Biochemist: The target is acyl carrier protein from Alphaproteobacteria: MAIADVNDILFKLSGIAAEHFGVAGLQLRESTTAADVPGWDSIAHIQLMLRVEEEFGIRFKTVEIGGVQNVGELARRVMDHLRQ

The starting nanobody, numbered sequentially rather than by an antibody scheme, is: QVQLVESGGGLVQAGGSLRLSCAASGFTFSNKVMHWYRQAPGKEREWVAAITTRNGLTHYADSVKGRFTISRDNAKNTVYLQMNSLKPEDTAVYYCNVKEYLGRDDDYDYWGQGTQVTVSA

Structural biologist: Every structure and effect here comes from computed predictions and comparisons between them, not from measurement.

Biochemist: The nanobody's K99, in CDR3, rests against the target's Q27. Is the K99L variant a stronger binder?

Structural biologist: No, it's predicted to be much weaker, and it can't be placed reliably on the target. Leucine may lack the reach and polar tip that suit a glutamine neighbor.

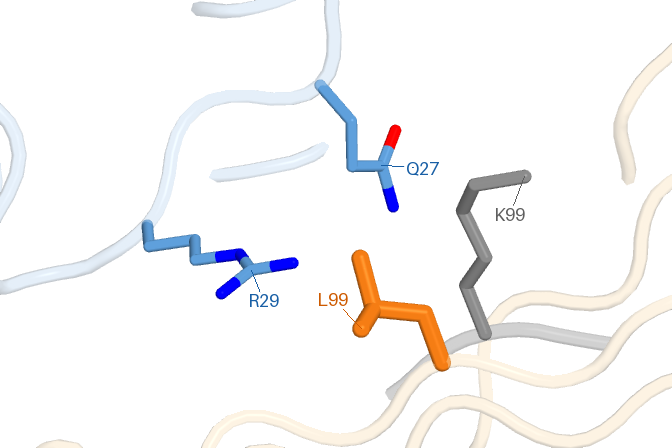
K99L is shown near target Q27 and R29, with the old side chain gray, the new one orange and target residues blue. Here and below, any dashes link polar atoms that lie close in one sampled model; the discussion ignores those that don't recur across predictions.

Biochemist: I51, in CDR2, only grazes the target's F11. Does I51M bring about stronger binding than the parent sequence has?

Structural biologist: No, predicted binding is about level. Methionine also just brushes F11, so the exchange probably matters little to the interface. I51 stays.

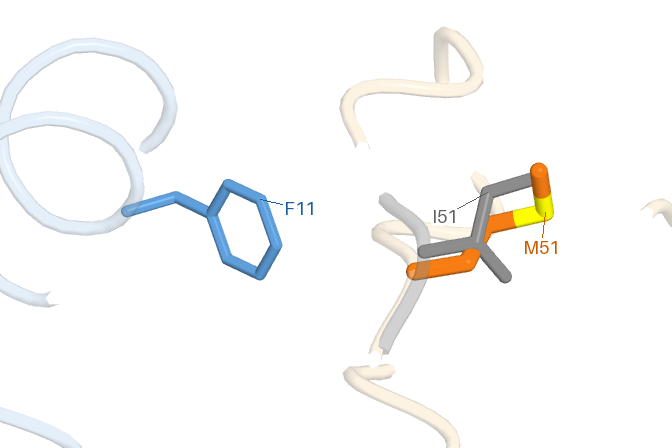
I51M is shown beside target F11.

Biochemist: H35, in CDR1, hydrogen-bonds to the target's Q27. Is the H35F variant a weaker or stronger partner?

Structural biologist: Far weaker, by prediction, with no dependable binding arrangement. Phenylalanine can't make that bond, though the trouble could equally be a larger, nonpolar ring crowding a polar spot.

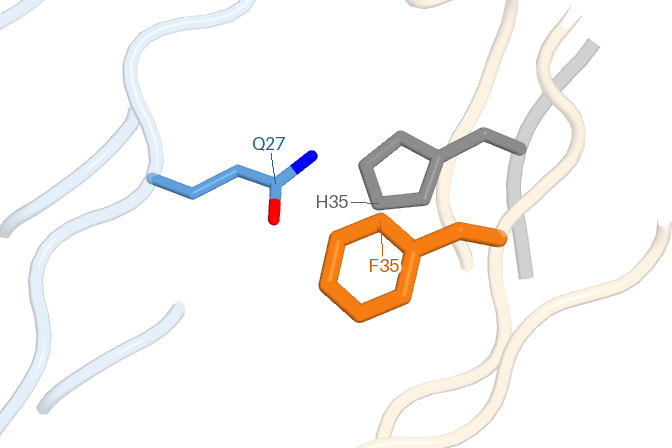
H35F is shown beside target Q27.

Biochemist: V33, also in CDR1, sits against the target's F11. What does V33R do to affinity?

Structural biologist: It reduces the predicted affinity. The nanobody adopts a different pose, where the arginine hydrogen-bonds to the backbone of target G57, H81 and Q84 and touches I58 and L82. A long, charged side chain probably can't replace valine against F11's nonpolar ring.

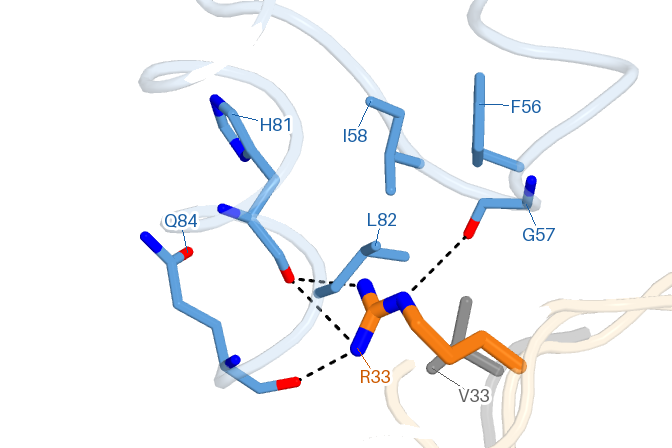
V33R is shown near target G57, I58, H81, L82 and Q84, with the old binder laid onto the new pose.

Biochemist: L102, in CDR3, nestles among the target's V6, N7, L10 and E30. Is L102K harmful or helpful?

Structural biologist: Very harmful, according to the prediction, which yields no convincing complex. Target E30 might welcome a positive charge, but burying one beside V6 and L10 likely costs more than it gains.

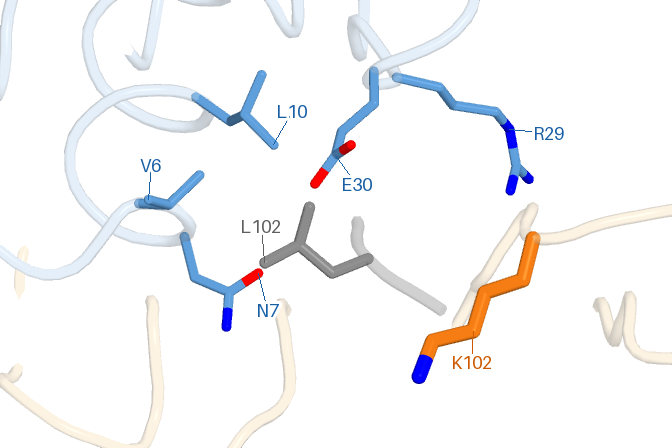
L102K is laid onto the earlier pose, near target V6, N7, L10 and E30.

Biochemist: D107, in CDR3, has no consistent contact with the target. Is the D107N variant worth pursuing?

Structural biologist: Not for binding, which is computed to be essentially unchanged. Asparagine finds no steady partner either, so the charge seems to matter little here. The parent sequence keeps D107.

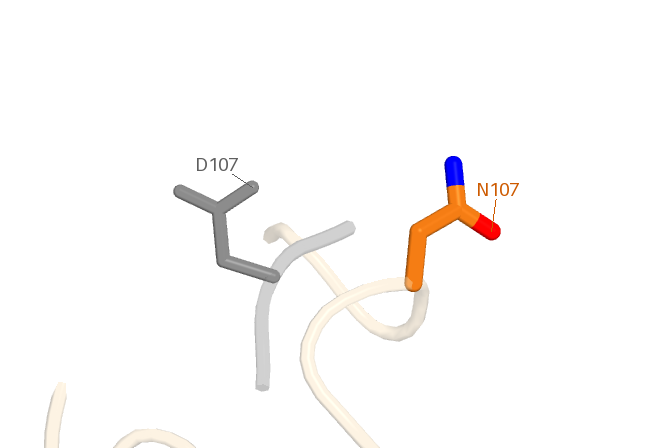
D107N is shown with the old binder laid onto the new pose and no target residue close enough to draw.

Biochemist: R54, in CDR2, lies against the target's D5 and forms salt bridges with D5 and D8. Is the R54N variant a stronger binder?

Structural biologist: No, it's expected to be far weaker, and its position on the target becomes uncertain. A short, neutral amide presumably can't stand in for a positive charge between acidic residues.

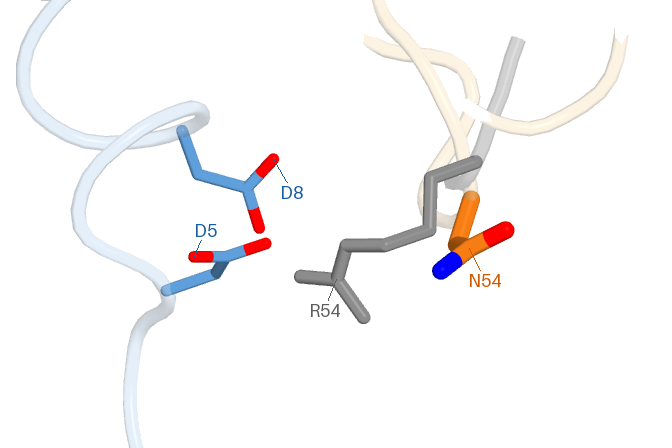
R54N is laid onto the earlier pose, near target D5 and D8.

Biochemist: H59, in CDR2, touches the target's F11 and G15 and hydrogen-bonds to their backbone. Does H59T strengthen binding over the parent sequence?

Structural biologist: No, predicted binding weakens sharply, and no trustworthy interface emerges. Threonine can form hydrogen bonds, but it is probably too short to reach that stretch of helix.

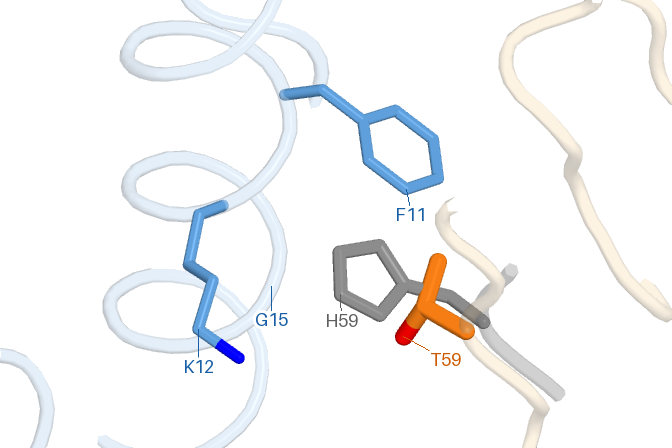
H59T is shown with target F11, K12 and G15.

Biochemist: T52, in CDR2, also leans on the target's F11. Is the T52N variant a weaker or stronger partner?

Structural biologist: Much weaker, it appears from the prediction, with no settled placement. Threonine's branched shape and methyl group may fit the aromatic ring in a way that a more polar amide can't.

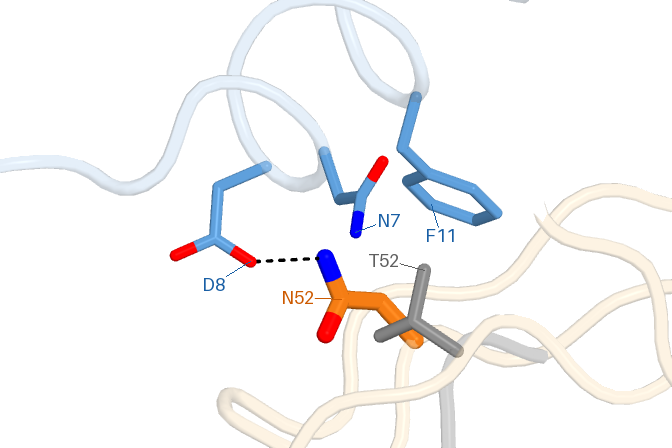
T52N is shown with target N7, D8 and F11.

Biochemist: Back to the nanobody's R54, which pairs with target D5 and D8. What does R54G do to affinity?

Structural biologist: It greatly reduces the computed affinity, leaving the complex ill defined. Glycine, like asparagine, gives up both charge and reach, which suggests that this acidic patch is an important anchor.

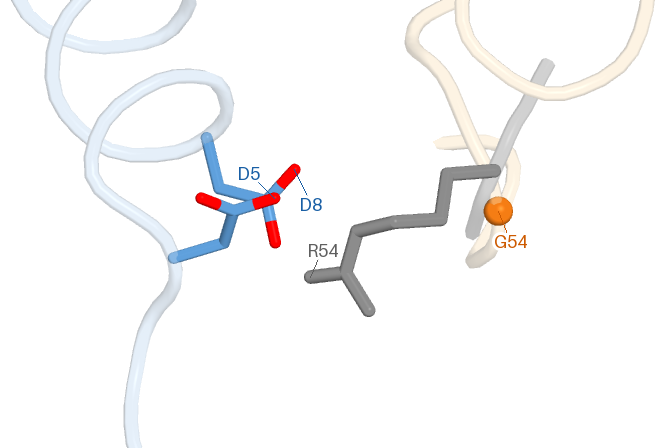
R54G is laid onto the earlier pose, beside target D5 and D8.

Biochemist: And the nanobody's H59, bonded to the target backbone at F11 and G15: is H59Y harmful or helpful?

Structural biologist: Severely harmful in the prediction, and no reliable pose is found. Tyrosine may be too long where threonine is too short, so histidine seems to hold its polar group at a suitable distance.

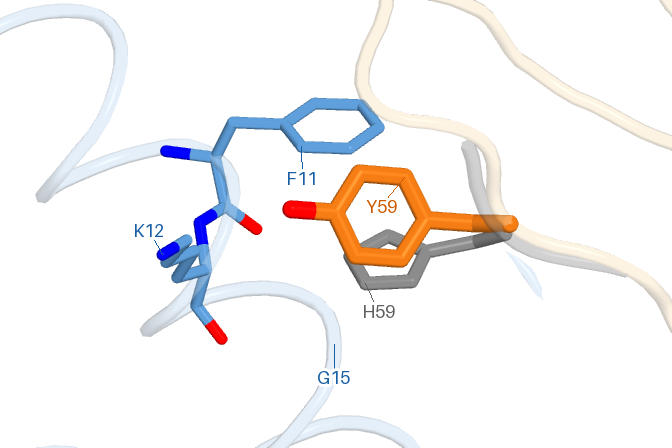
H59Y is laid onto the earlier pose, near target F11, K12 and G15.

Biochemist: The nanobody's L102 contacts target V6, N7, L10 and E30. Is the L102F variant worth pursuing?

Structural biologist: Not for binding; the prediction is about the same, so leucine stays. Phenylalanine touches N7 and L10 but no longer V6 or E30. Considering the lysine result, this site appears to care more about hydrophobic character than exact shape.

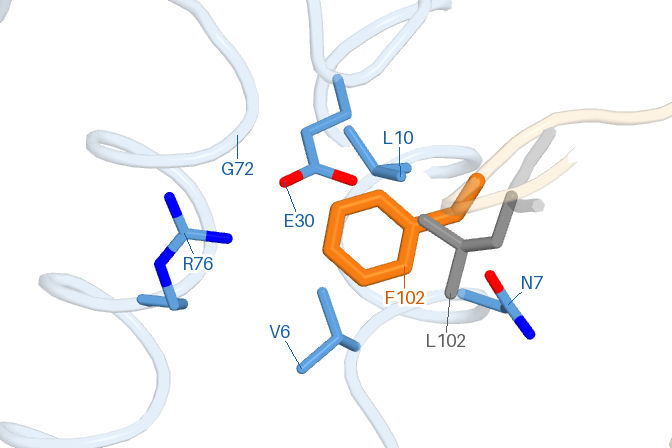
L102F is shown among target residues including V6, N7, L10 and E30.

Biochemist: Y101, in CDR3, lies against the target's F11. Is the Y101L variant a stronger binder?

Structural biologist: Yes, it's predicted to be stronger, and it becomes the parent sequence. Leucine contacts target L10 and Q27, and its backbone hydrogen-bonds to that of E30. The smaller side chain may let the loop settle closer. The nanobody's H35 loses its bond to Q27, so that bond looks dispensable here.

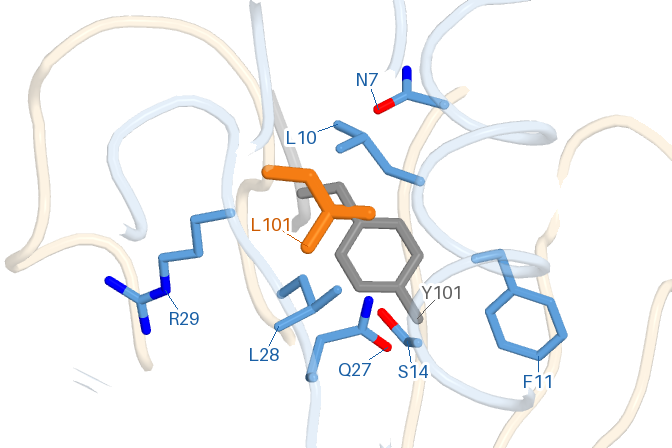
Y101L is shown among target residues including L10, F11 and Q27.

Biochemist: Now the nanobody's L101 touches target L10 and Q27 and shares a backbone bond with E30. Does L101N bring about stronger binding than this parent sequence has?

Structural biologist: No, modelled binding weakens. Asparagine touches target N7 instead and loses the E30 bond, although H35 regains its bond to Q27. A nonpolar side chain of leucine's size probably helps seat the loop against L10.

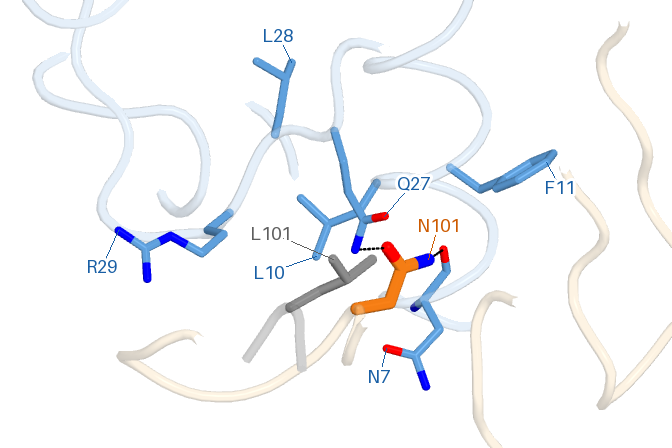
L101N is shown among target residues including N7, L10 and Q27.

Biochemist: N55, in CDR2, hydrogen-bonds to the target's D8. Is the N55Y variant a weaker or stronger partner?

Structural biologist: Far weaker, as computed, with no credible fit to the target. A bulky ring likely can't reproduce the short link from amide to carboxylate.

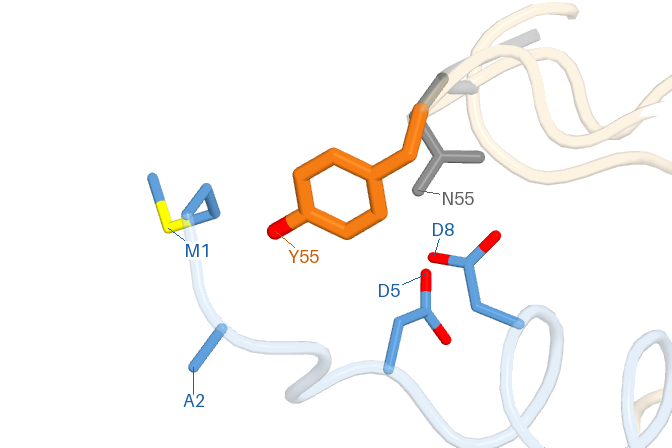
N55Y is shown with target M1, A2, D5 and D8.

Biochemist: In the parent sequence carrying L101, H59 touches target F11 and G15, bonding only to F11's backbone. What does H59Y do to affinity here?

Structural biologist: It again cuts predicted affinity steeply and leaves the placement unresolved. The CDR3 mutation apparently does nothing to make room for tyrosine against the helix.

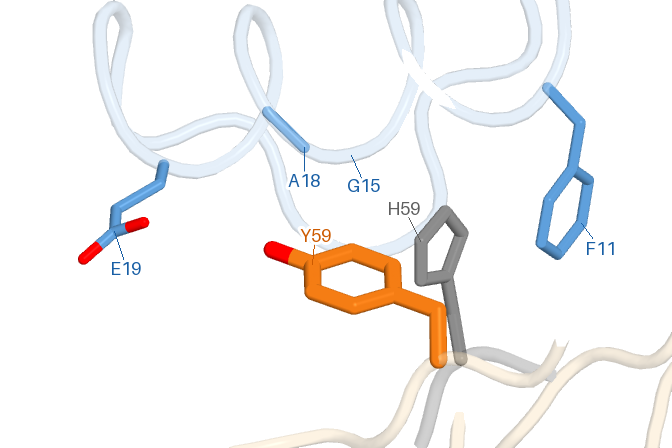
H59Y is shown with target F11, G15, A18 and E19.

Biochemist: Returning to the nanobody's N55 and its bond to target D8, is N55P harmful or helpful?

Structural biologist: Very harmful, the prediction suggests, with no clear binding mode. Proline can't donate that hydrogen bond and may also distort the loop. Together with tyrosine, it points to a need for a small donor here.

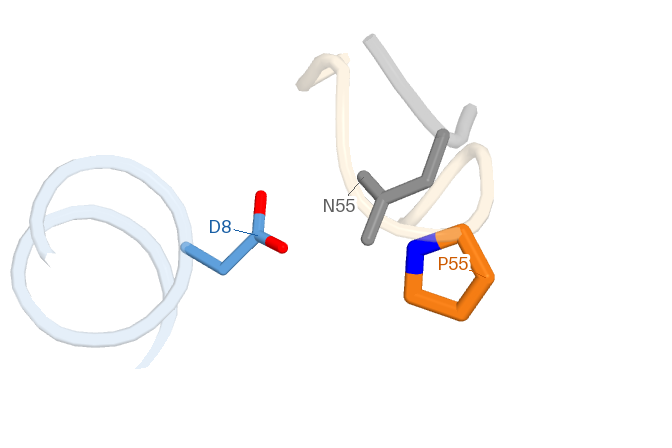
N55P is laid onto the earlier pose, beside target D8.

Biochemist: Y108, in CDR3, makes only glancing contact with the target's R29. Is the Y108R variant worth pursuing for binding?

Structural biologist: Yes, it's predicted to bind better, and the mutation is kept. Arginine also only skims R29, while the nanobody's L102 loses contact with target N7. These contacts don't explain the gain.

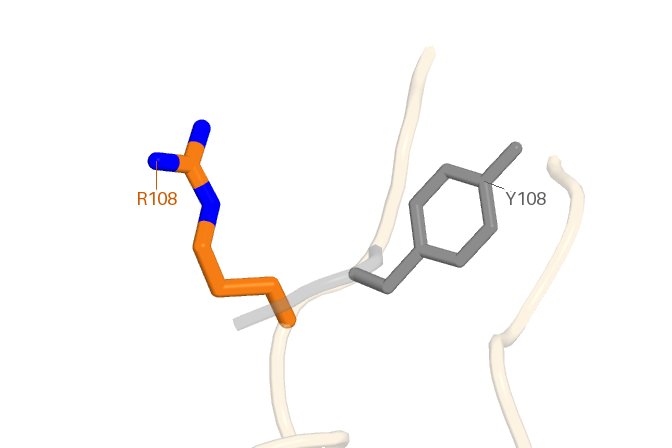
Y108R is shown with no target residue close enough to draw.

Biochemist: Which design comes out best overall?

Structural biologist: Y101L/Y108R, which has a confidently modelled interface and is predicted to bind far better than the starting nanobody: QVQLVESGGGLVQAGGSLRLSCAASGFTFSNKVMHWYRQAPGKEREWVAAITTRNGLTHYADSVKGRFTISRDNAKNTVYLQMNSLKPEDTAVYYCNVKELLGRDDDRDYWGQGTQVTVSA

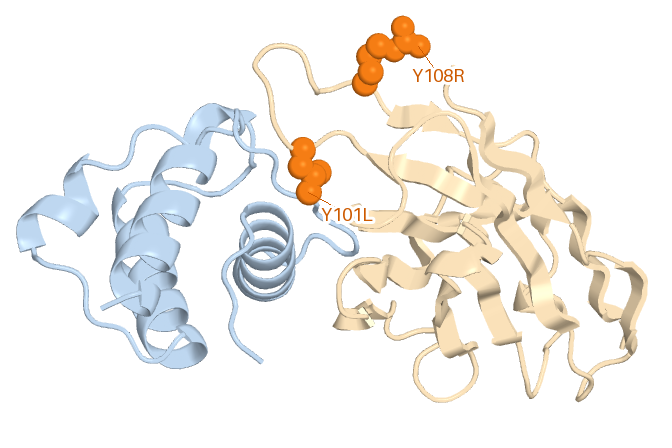
The whole final complex is shown with the target pale blue, the binder pale orange and the Y101L/Y108R side chains as orange spheres.

Biochemist: So what does this target want from a binder?

Structural biologist: The predictions favor a snug, largely nonpolar surround for the target's F11, supplied by the nanobody's V33, A50, T52 and L57, with H59 bonding to the helix backbone. Beside it, the target's acidic D5 and D8 favor a long, positive side chain at binder position 54 and a small hydrogen-bond donor at 55.

In CDR3, they favor lysine at 99 against target Q27, leucine at 101 against target L10 and Q27, and a hydrophobic residue at 102, where leucine and phenylalanine fare similarly. In the final model, this loop's backbone hydrogen-bonds to target R29 and E30, and its D109 forms a salt bridge with R29, though no variant tests that bridge. Arginine is favored at 108 for reasons that remain unclear.

The predictions argue against putting positive charge at the binder's hydrophobic positions 33 and 102, making H35 or K99 nonpolar, trading T52 for an amide, or shortening and neutralizing R54. They also disfavor changing the size and shape of N55 or H59, where being able to form a hydrogen bond seems to help only if the side chain also fits.